Q: The target is an Imm40 family immunity protein from Acinetobacter.

Target sequence: MEINSTYSEFIKDKGVSLSLINPGSNEFALYFDDAMSALELLKIEKAIILGGDVLVDKNDELMYTYQQWGGEYAYLNWYFECNNNDLTQCYLESYNWTKEKLNEIKRIIDQFKAISLIVFVVKSS

Starting minibinder sequence: SLIRQIQELLGEVDGRTLNEILADPEAVEAFRSIHRDVKEEGIDYDALSPEELEAARLFAAESPRVLARAQ

Folding the sequences together gives this model.
């Protein structure tokens, strides 16, 4: 099946704007299953994922996980540092790092039975 | 100490939006430096007062948000 959407188009179509909780932001948050789809688009585009944020949707209000579940979950936001001098190799490293983080996040949101969203921070080209 | 540096940084940026923090090179460098020191030295969370623990946890949430976008 051919994917007809770029990452940029996908987040505008499926995402929730962050401008309400981060004034001035042009970022979008994706519900978790959409975030898993977007990760594969980012891999296809060979994008470098620099990090990400985890939010929960409670009563149509987006909040960070540490605000909802306590500070012991503050670590779910992540940032990626490439250890390779050749940045063209960093996209696959960032994909794998992000996939591991999303798997960890999935286990936690299932435990809480939460409706969760992901923000990807993608390196500009 | 490292926890005092965290408390000072969080106090300095209190009330600022993420974009306002990102526009301040001194603030970004403070996040980067303290994040590196936390990674290298660690924090003994069991030794922290409740106020210090709250600051350490807030920093753990905020530093990835700042540093990912500052790259």
């Amino acid at each position: 099946m051919e994917i007809n959407s770029t990452y940029s188009e996908f987040i505008k179509d499926k995402g929730v704007s962050l401008s309400l909780i981060n004034p001035g932001s042009n970022e979008f948050a994706l519900y978790f299953d959409d975030a898993m789809s977007a990760l594969e688009l980012l891999k296809i585009e060979k994008a470098i994922i620099l990090g990400g944020d985890v939010l929960v949707d409670k009563n149509d209000e987006l909040m960070y996980t540490y605000q909802q579940w306590g500070g012991e979950y503050a670590y779910l936001n992540w940032y990626f540092e490439c250890n390779n001098n050749d940045l063209t190799q960093c996209y696959l490293e960032s994909y794998n790092w992000t996939k591991e983080k999303l798997n960890e996040i999935k286990r936690i949101i299932d435990q809480f039975k939460a409706i969760s969203l992901i923000v990807f921070v993608v390196k500009s080209s | 100490s490292l926890i005092r540096q965290i408390q000072e940084l969080l106090g300095e940026v209190d009330g600022r939006t993420l974009n306002e923090i990102l526009a301040d090179p001194e603030a970004v460098e403070a996040f980067r430096s303290i994040h590196r020191d936390v990674k290298e030295e660690g924090i003994d969370y069991d030794a922290l007062s409740p106020e210090e623990l709250e600051a350490a946890r807030l920093f753990a949430a905020e530093s990835p948000r700042v540093l990912a976008r500052a790259q």

A: All structures and binding effects here are computed by a model, not measured.

Q: The first trial makes R57H/A60Y/R65V in the binder's fourth helix. What do the original residues touch, and what happens?

A: R57 rests against target G71 and E72, A60 grazes target A74, and R65 hydrogen-bonds to target N22 and Y64. Predicted binding is reduced. Y60 reaches target Y75, but H57 keeps only target G71 and V65 makes neither hydrogen bond. Those losses may outweigh the gain, and the starting design remains the parent sequence.

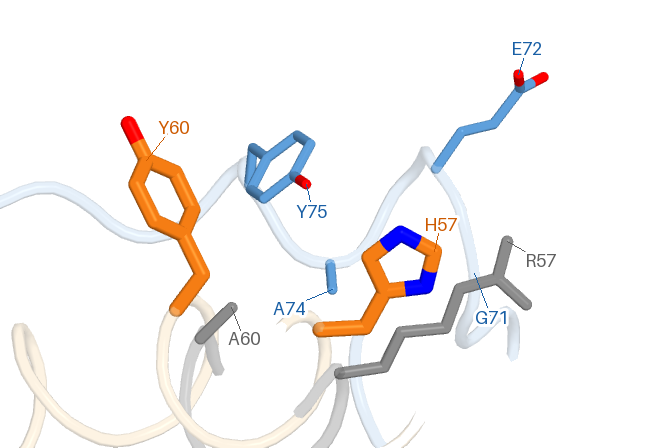
R57H/A60Y near target G71, E72, A74 and Y75, with old side chains gray, new ones orange and target residues blue. In every panel, a dashed line is a polar contact in that particular model; some don't hold up in repeat predictions, and the text doesn't count them.

Q: What about N19Q/A61W?

A: Binder N19, in helix 2, hydrogen-bonds to the backbone of target G24. In helix 4, A61 contacts target Y66 and A74, with a backbone hydrogen bond to target N77. The pair is predicted to improve binding and is carried forward. Q19 loses its hydrogen bond, while W61 keeps the backbone bond and lies against target Y64, Y66 and Y75. A broad aromatic ring plausibly suits these tyrosines.

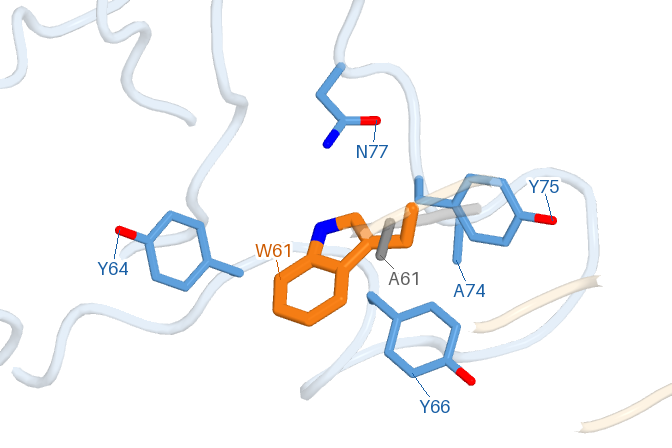
A61W among target Y64, Y66, A74, Y75 and N77.

Q: How does A68I/R69Y, near the end of helix 4, fare?

A: Both original residues touch target V121, and R69 forms salt bridges with target E27 and D53. Predicted binding is greatly reduced. I68 adds contacts with target L50, G51 and Y79, but Y69 replaces the salt bridges with a hydrogen bond to target E27. Extra packing may be poor compensation for lost charge pairing.

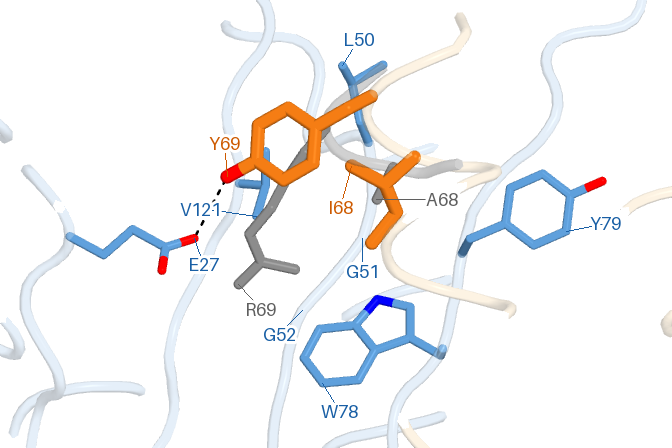
A68I/R69Y with target E27, L50, G51, Y79 and V121.

Q: And R57Y on its own?

A: In the parent sequence, R57 leans on target G71. The mutation is predicted to impair binding severely. No reliable bound arrangement emerges, so there are no new contacts to explain why.

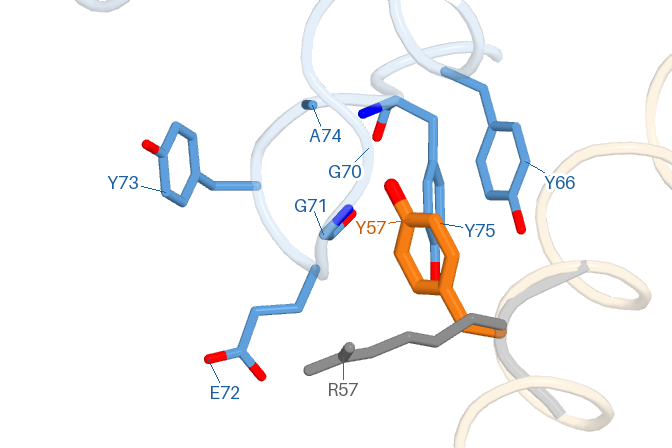
R57Y laid onto the earlier pose, near target Y66, G71, E72 and Y75.

Q: Binder A60 now sits against target Y75. What does A60E do?

A: Predicted binding is improved, and E60 joins the parent sequence. It touches both A74 and Y75 of the target. No salt bridge appears, so the benefit may come from the longer side chain covering more surface.

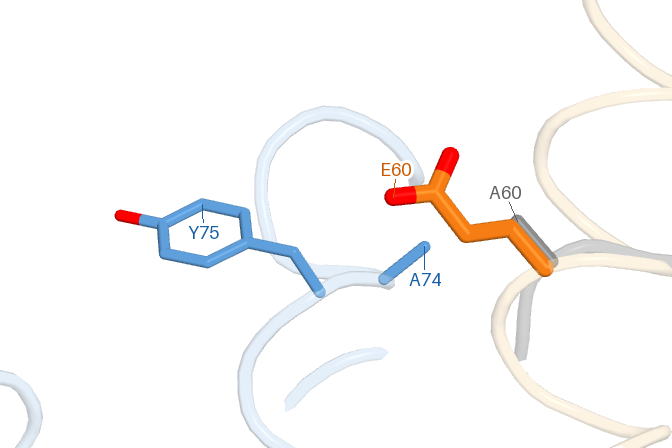
A60E beside target A74 and Y75.

Q: What if W61A restores the original alanine?

A: Here W61 lies against target Y64, Y66 and A74. The reversal reduces predicted binding. Alanine keeps the backbone bond to target N77 but loses target Y64, and new hydrogen bonds from binder E62 and R65 do not make up the difference. This isolates a contribution from tryptophan, probably its reach across the tyrosines, and W61 stays.

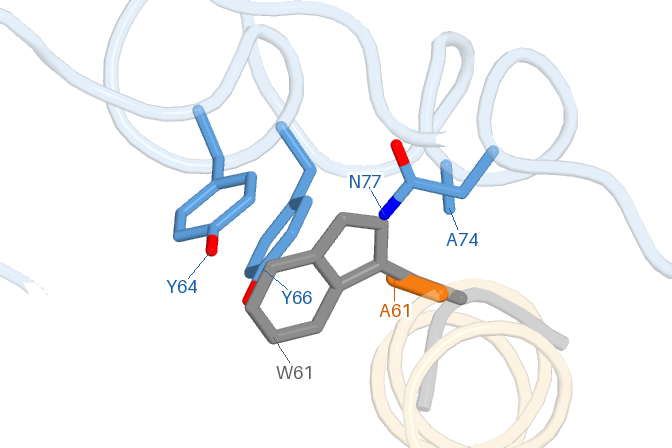
W61A with target Y64, Y66, A74 and N77.

Q: Next is L58Y/E60F/A68E, all along helix 4.

A: L58 contacts target Y66, E60 target A74 and Y75, and A68 target L50 and V121. Predicted binding is sharply reduced. Y58 retains its partner, and F60 keeps only target Y75. E68 hydrogen-bonds to the backbone of target G52 but brings its negative charge near target D53. Repulsion is a plausible contributor, though the mutations are not tested separately.

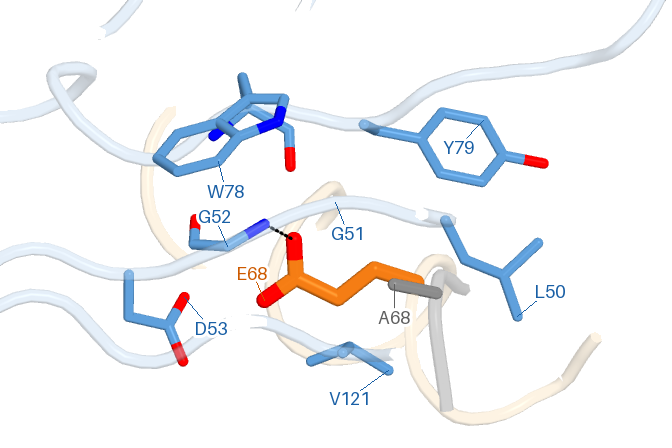
A68E near target L50, G51, G52, D53 and V121.

Q: E60K reverses the binder's charge beside target A74 and Y75. What follows?

A: It is predicted to impair binding greatly, and the binder cannot be placed with confidence. Lysine is long too, so length alone seems not to explain glutamate's advantage. Charge may matter, although no contact shows how.

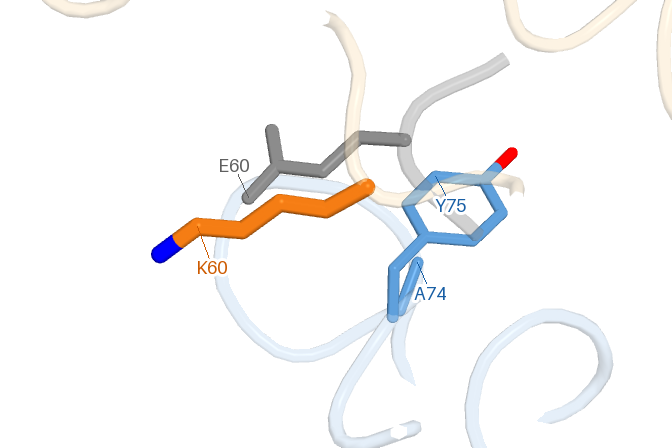
E60K beside target A74 and Y75.

Q: How about E54A/P64A/R65E?

A: In helix 4, E54 brushes target Y66, P64 sits against target N77, W78 and Y79, and R65 hydrogen-bonds to target Y64. Together the mutations strongly reduce predicted binding. A54 has no stable contact, and A64 only skims proline's former partners. E65 hydrogen-bonds to target N77 but lies near target D53, so both looser packing and repulsion could contribute.

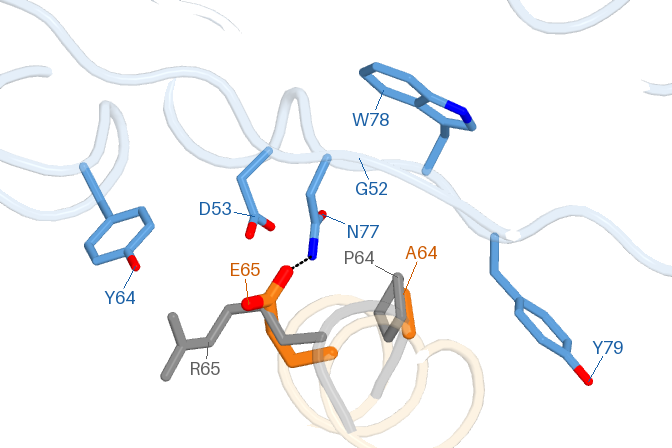
P64A/R65E with target D53, Y64, N77, W78 and Y79.

Q: What comes of R57Y/P64N/L67M?

A: Beforehand, R57 touches target G71, P64 the target loop from N77 to Y79, and L67 target Y79. Predicted binding is improved, and all three enter the parent sequence. Y57 covers target G71 and E72, while M67 stays on target Y79. N64 hydrogen-bonds to both the backbone and side chain of target N77 and still touches target W78.

An amide can donate and accept hydrogen bonds, which may explain the gain, but no mutation can take sole credit. R57Y alone is very unfavorable in an earlier parent sequence, so its effect appears to depend on its neighbors.

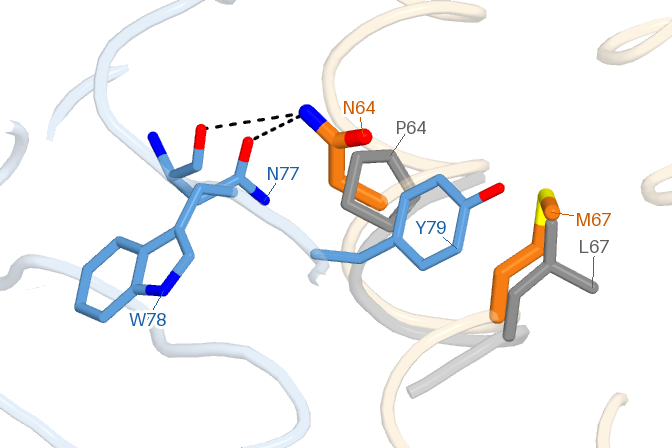
P64N/L67M against target N77, W78 and Y79.

Q: Binder R65 now makes only glancing contact with target N22, D53, Y64 and N77. What is the effect of R65Y?

A: Predicted binding is greatly reduced, with no dependable model of the complex. Arginine's light contacts do not explain so large an effect. Its positive charge may suit the area around target D53 even without a steady salt bridge.

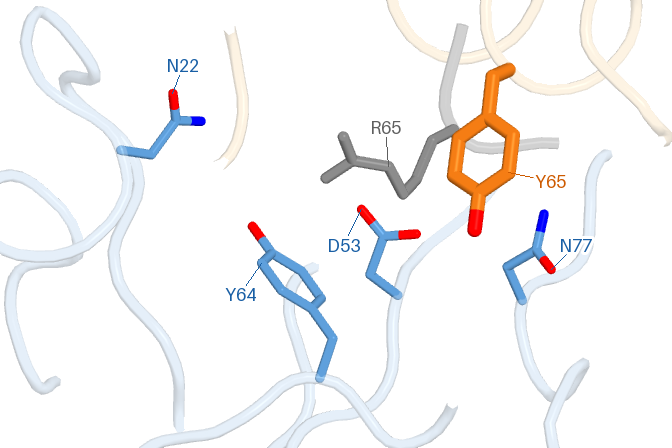
R65Y near target N22, D53, Y64 and N77.

Q: And N64W/M67Y?

A: These replace the asparagine bonded to target N77 and the methionine on target Y79. The combination is predicted to impair binding heavily. Its placement is uncertain, but tryptophan cannot reproduce the amide's hydrogen bonding, and two large rings may crowd this target loop.

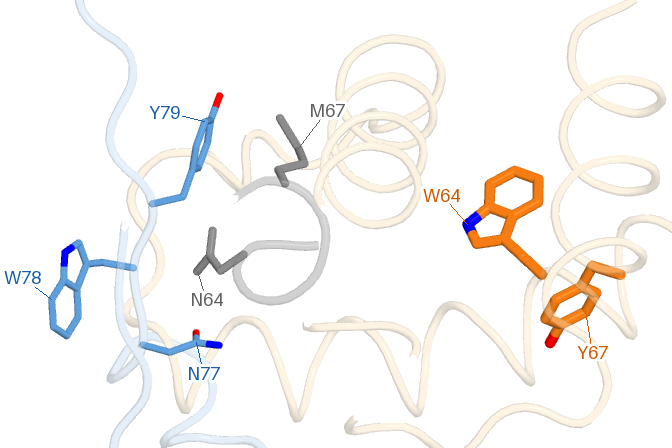
N64W/M67Y laid onto the earlier pose, beside target N77, W78 and Y79.

Q: Binder L58 rests on target Y66. What happens with L58V?

A: Predicted binding is reduced. Valine still touches target Y66, but binder W61 loses its packing against target N77. The shorter, beta-branched side chain may subtly change how the helix sits.

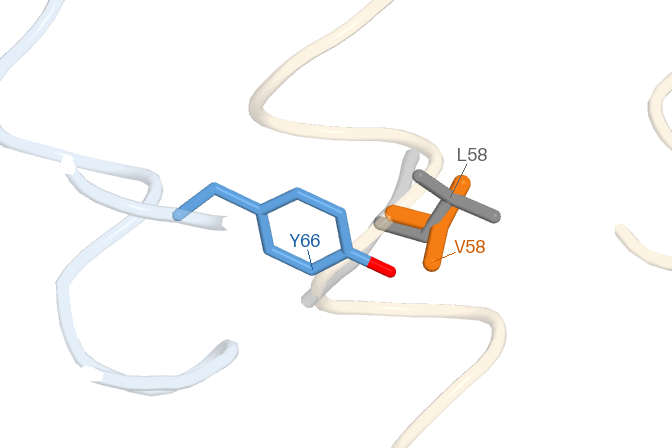
L58V next to target Y66.

Q: What about M67I, at the position facing target Y79?

A: Predicted binding is essentially unchanged, so the parent sequence keeps methionine. Isoleucine also contacts target Y79, suggesting that either hydrophobic side chain serves. Elsewhere, binder Y57 and W61 gain contact with target Y75, while binder E54 loses a hydrogen bond to target Y66.

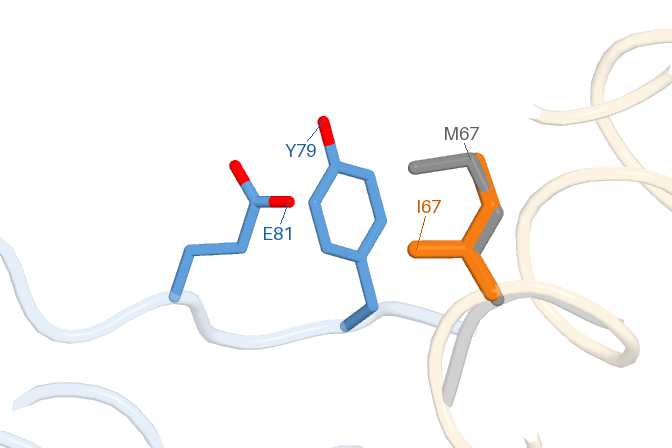
M67I with target Y79 and E81.

Q: How does E54Q/R65Y turn out?

A: E54 has that bond to target Y66, and R65 lies loosely near target D53 and its neighbors. There is a large reduction in predicted binding. The binder shifts, and neither new residue holds a steady contact with the target. Since R65Y is so unfavorable alone, the result says little about E54Q.

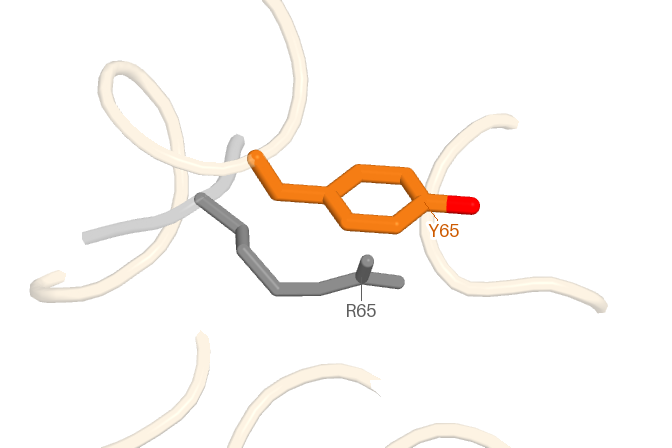
R65Y with the old binder laid onto the new pose and no target residues drawn.

Q: And E54R/E60D/A68E?

A: In the parent sequence, E54 bonds to target Y66, E60 grazes target A74 and N77, and A68 touches target V121. This set is predicted to impair binding severely, and it yields no trustworthy arrangement. E68 might again be repelled by target D53, but the other mutations could matter too.

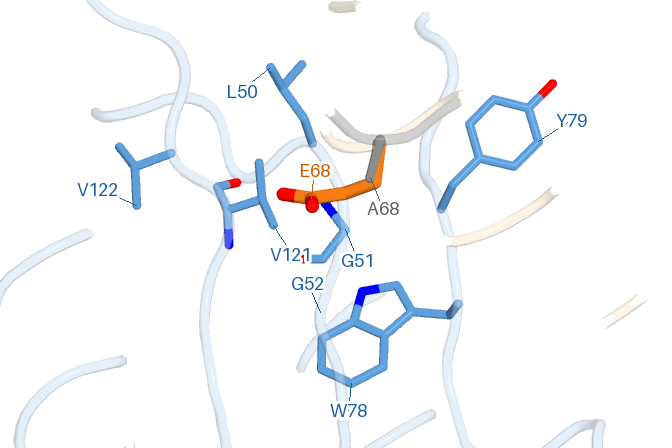
A68E laid onto the earlier pose, near target L50, G51, G52, Y79 and V121.

Q: What does L18H/N64Y/R65L do?

A: Binder L18, in helix 2, lightly touches target N22, as does R65, while N64 bonds to target N77. Predicted binding is much reduced, and the new contacts cannot be assigned reliably. Losing both the amide at 64 and the positive charge at 65 is a possible cause.

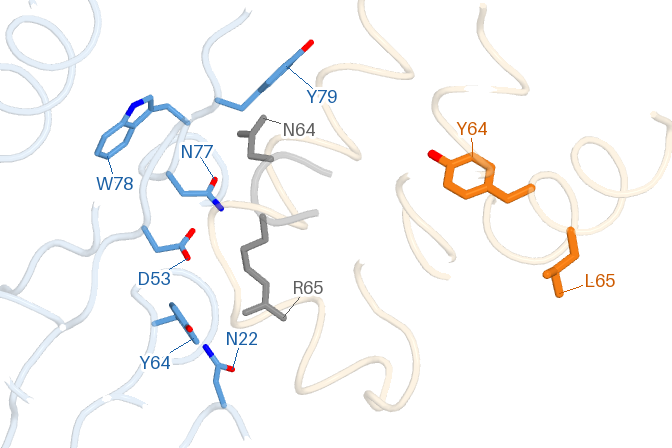
N64Y/R65L laid onto the earlier pose, with target N22, D53, Y64, N77, W78 and Y79.

Q: What about E54Y/R65Y/R69K?

A: E54 bonds to target Y66, R65 skims target D53, and R69 pairs with target E27 and D53. The mutations greatly reduce predicted binding and leave the binder's position unresolved. Lysine preserves the charge at 69, but with R65Y present, this trial cannot show whether it could stand in for arginine.

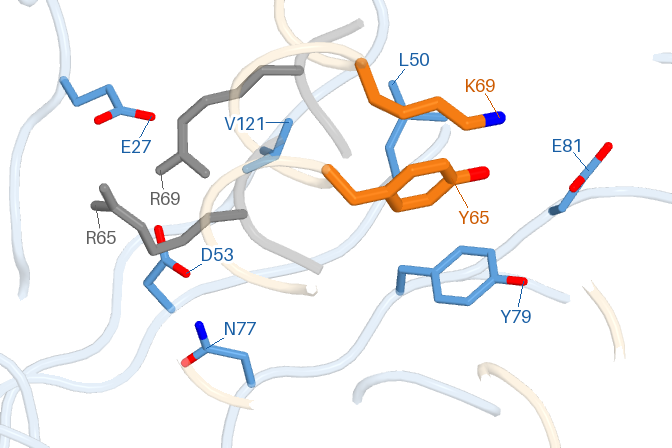
R65Y/R69K near target E27, D53, N77 and V121.

Q: And E54Y/R65Y/M67Y?

A: The starting contacts at 54 and 65 are the same, and M67 lies on target Y79. This variant is also predicted to impair binding strongly, with no credible complex to inspect. R65Y may be enough to account for it, leaving the effects of the other tyrosines unknown.

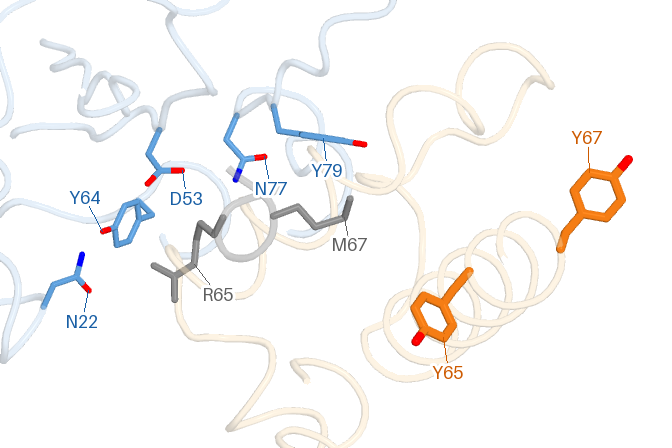
R65Y/M67Y laid onto the earlier pose, near target N22, D53, Y64, N77 and Y79.

Q: Which design comes out best overall?

A: The one carrying N19Q/R57Y/A60E/A61W/P64N/L67M. Its predicted binding is greatly improved over the start, and its interface is modelled with confidence.

Final sequence: SLIRQIQELLGEVDGRTLQEILADPEAVEAFRSIHRDVKEEGIDYDALSPEELEAAYLFEWESNRVMARAQ

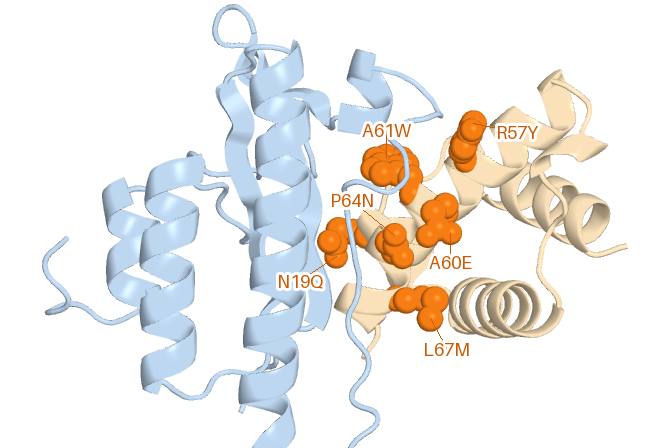
The final complex, with the target pale blue, the binder pale orange and side chains that differ from the start as orange spheres.

Q: What does this target want from a binder?

A: The predictions favor an interface carried by helix 4, with a large aromatic side chain, W61, across target Y64 and Y66, and leucine rather than valine at 58. At binder position 60 they prefer glutamate to alanine or lysine. They also favor a combination of N64 hydrogen-bonding to target N77, Y57 over target G71 and E72, and a hydrophobic methionine or isoleucine at 67 on target Y79.

Near the target's acidic E27 and D53, the favored design keeps binder R65 and R69, with a small A68 against target V121. The clearest things to avoid are tyrosine at 65, lysine at 60 and R57Y without its accompanying changes. Glutamate at 65 or 68 and bulky rings at 64 also look unfavorable for predicted binding, though that evidence comes only from combined mutations.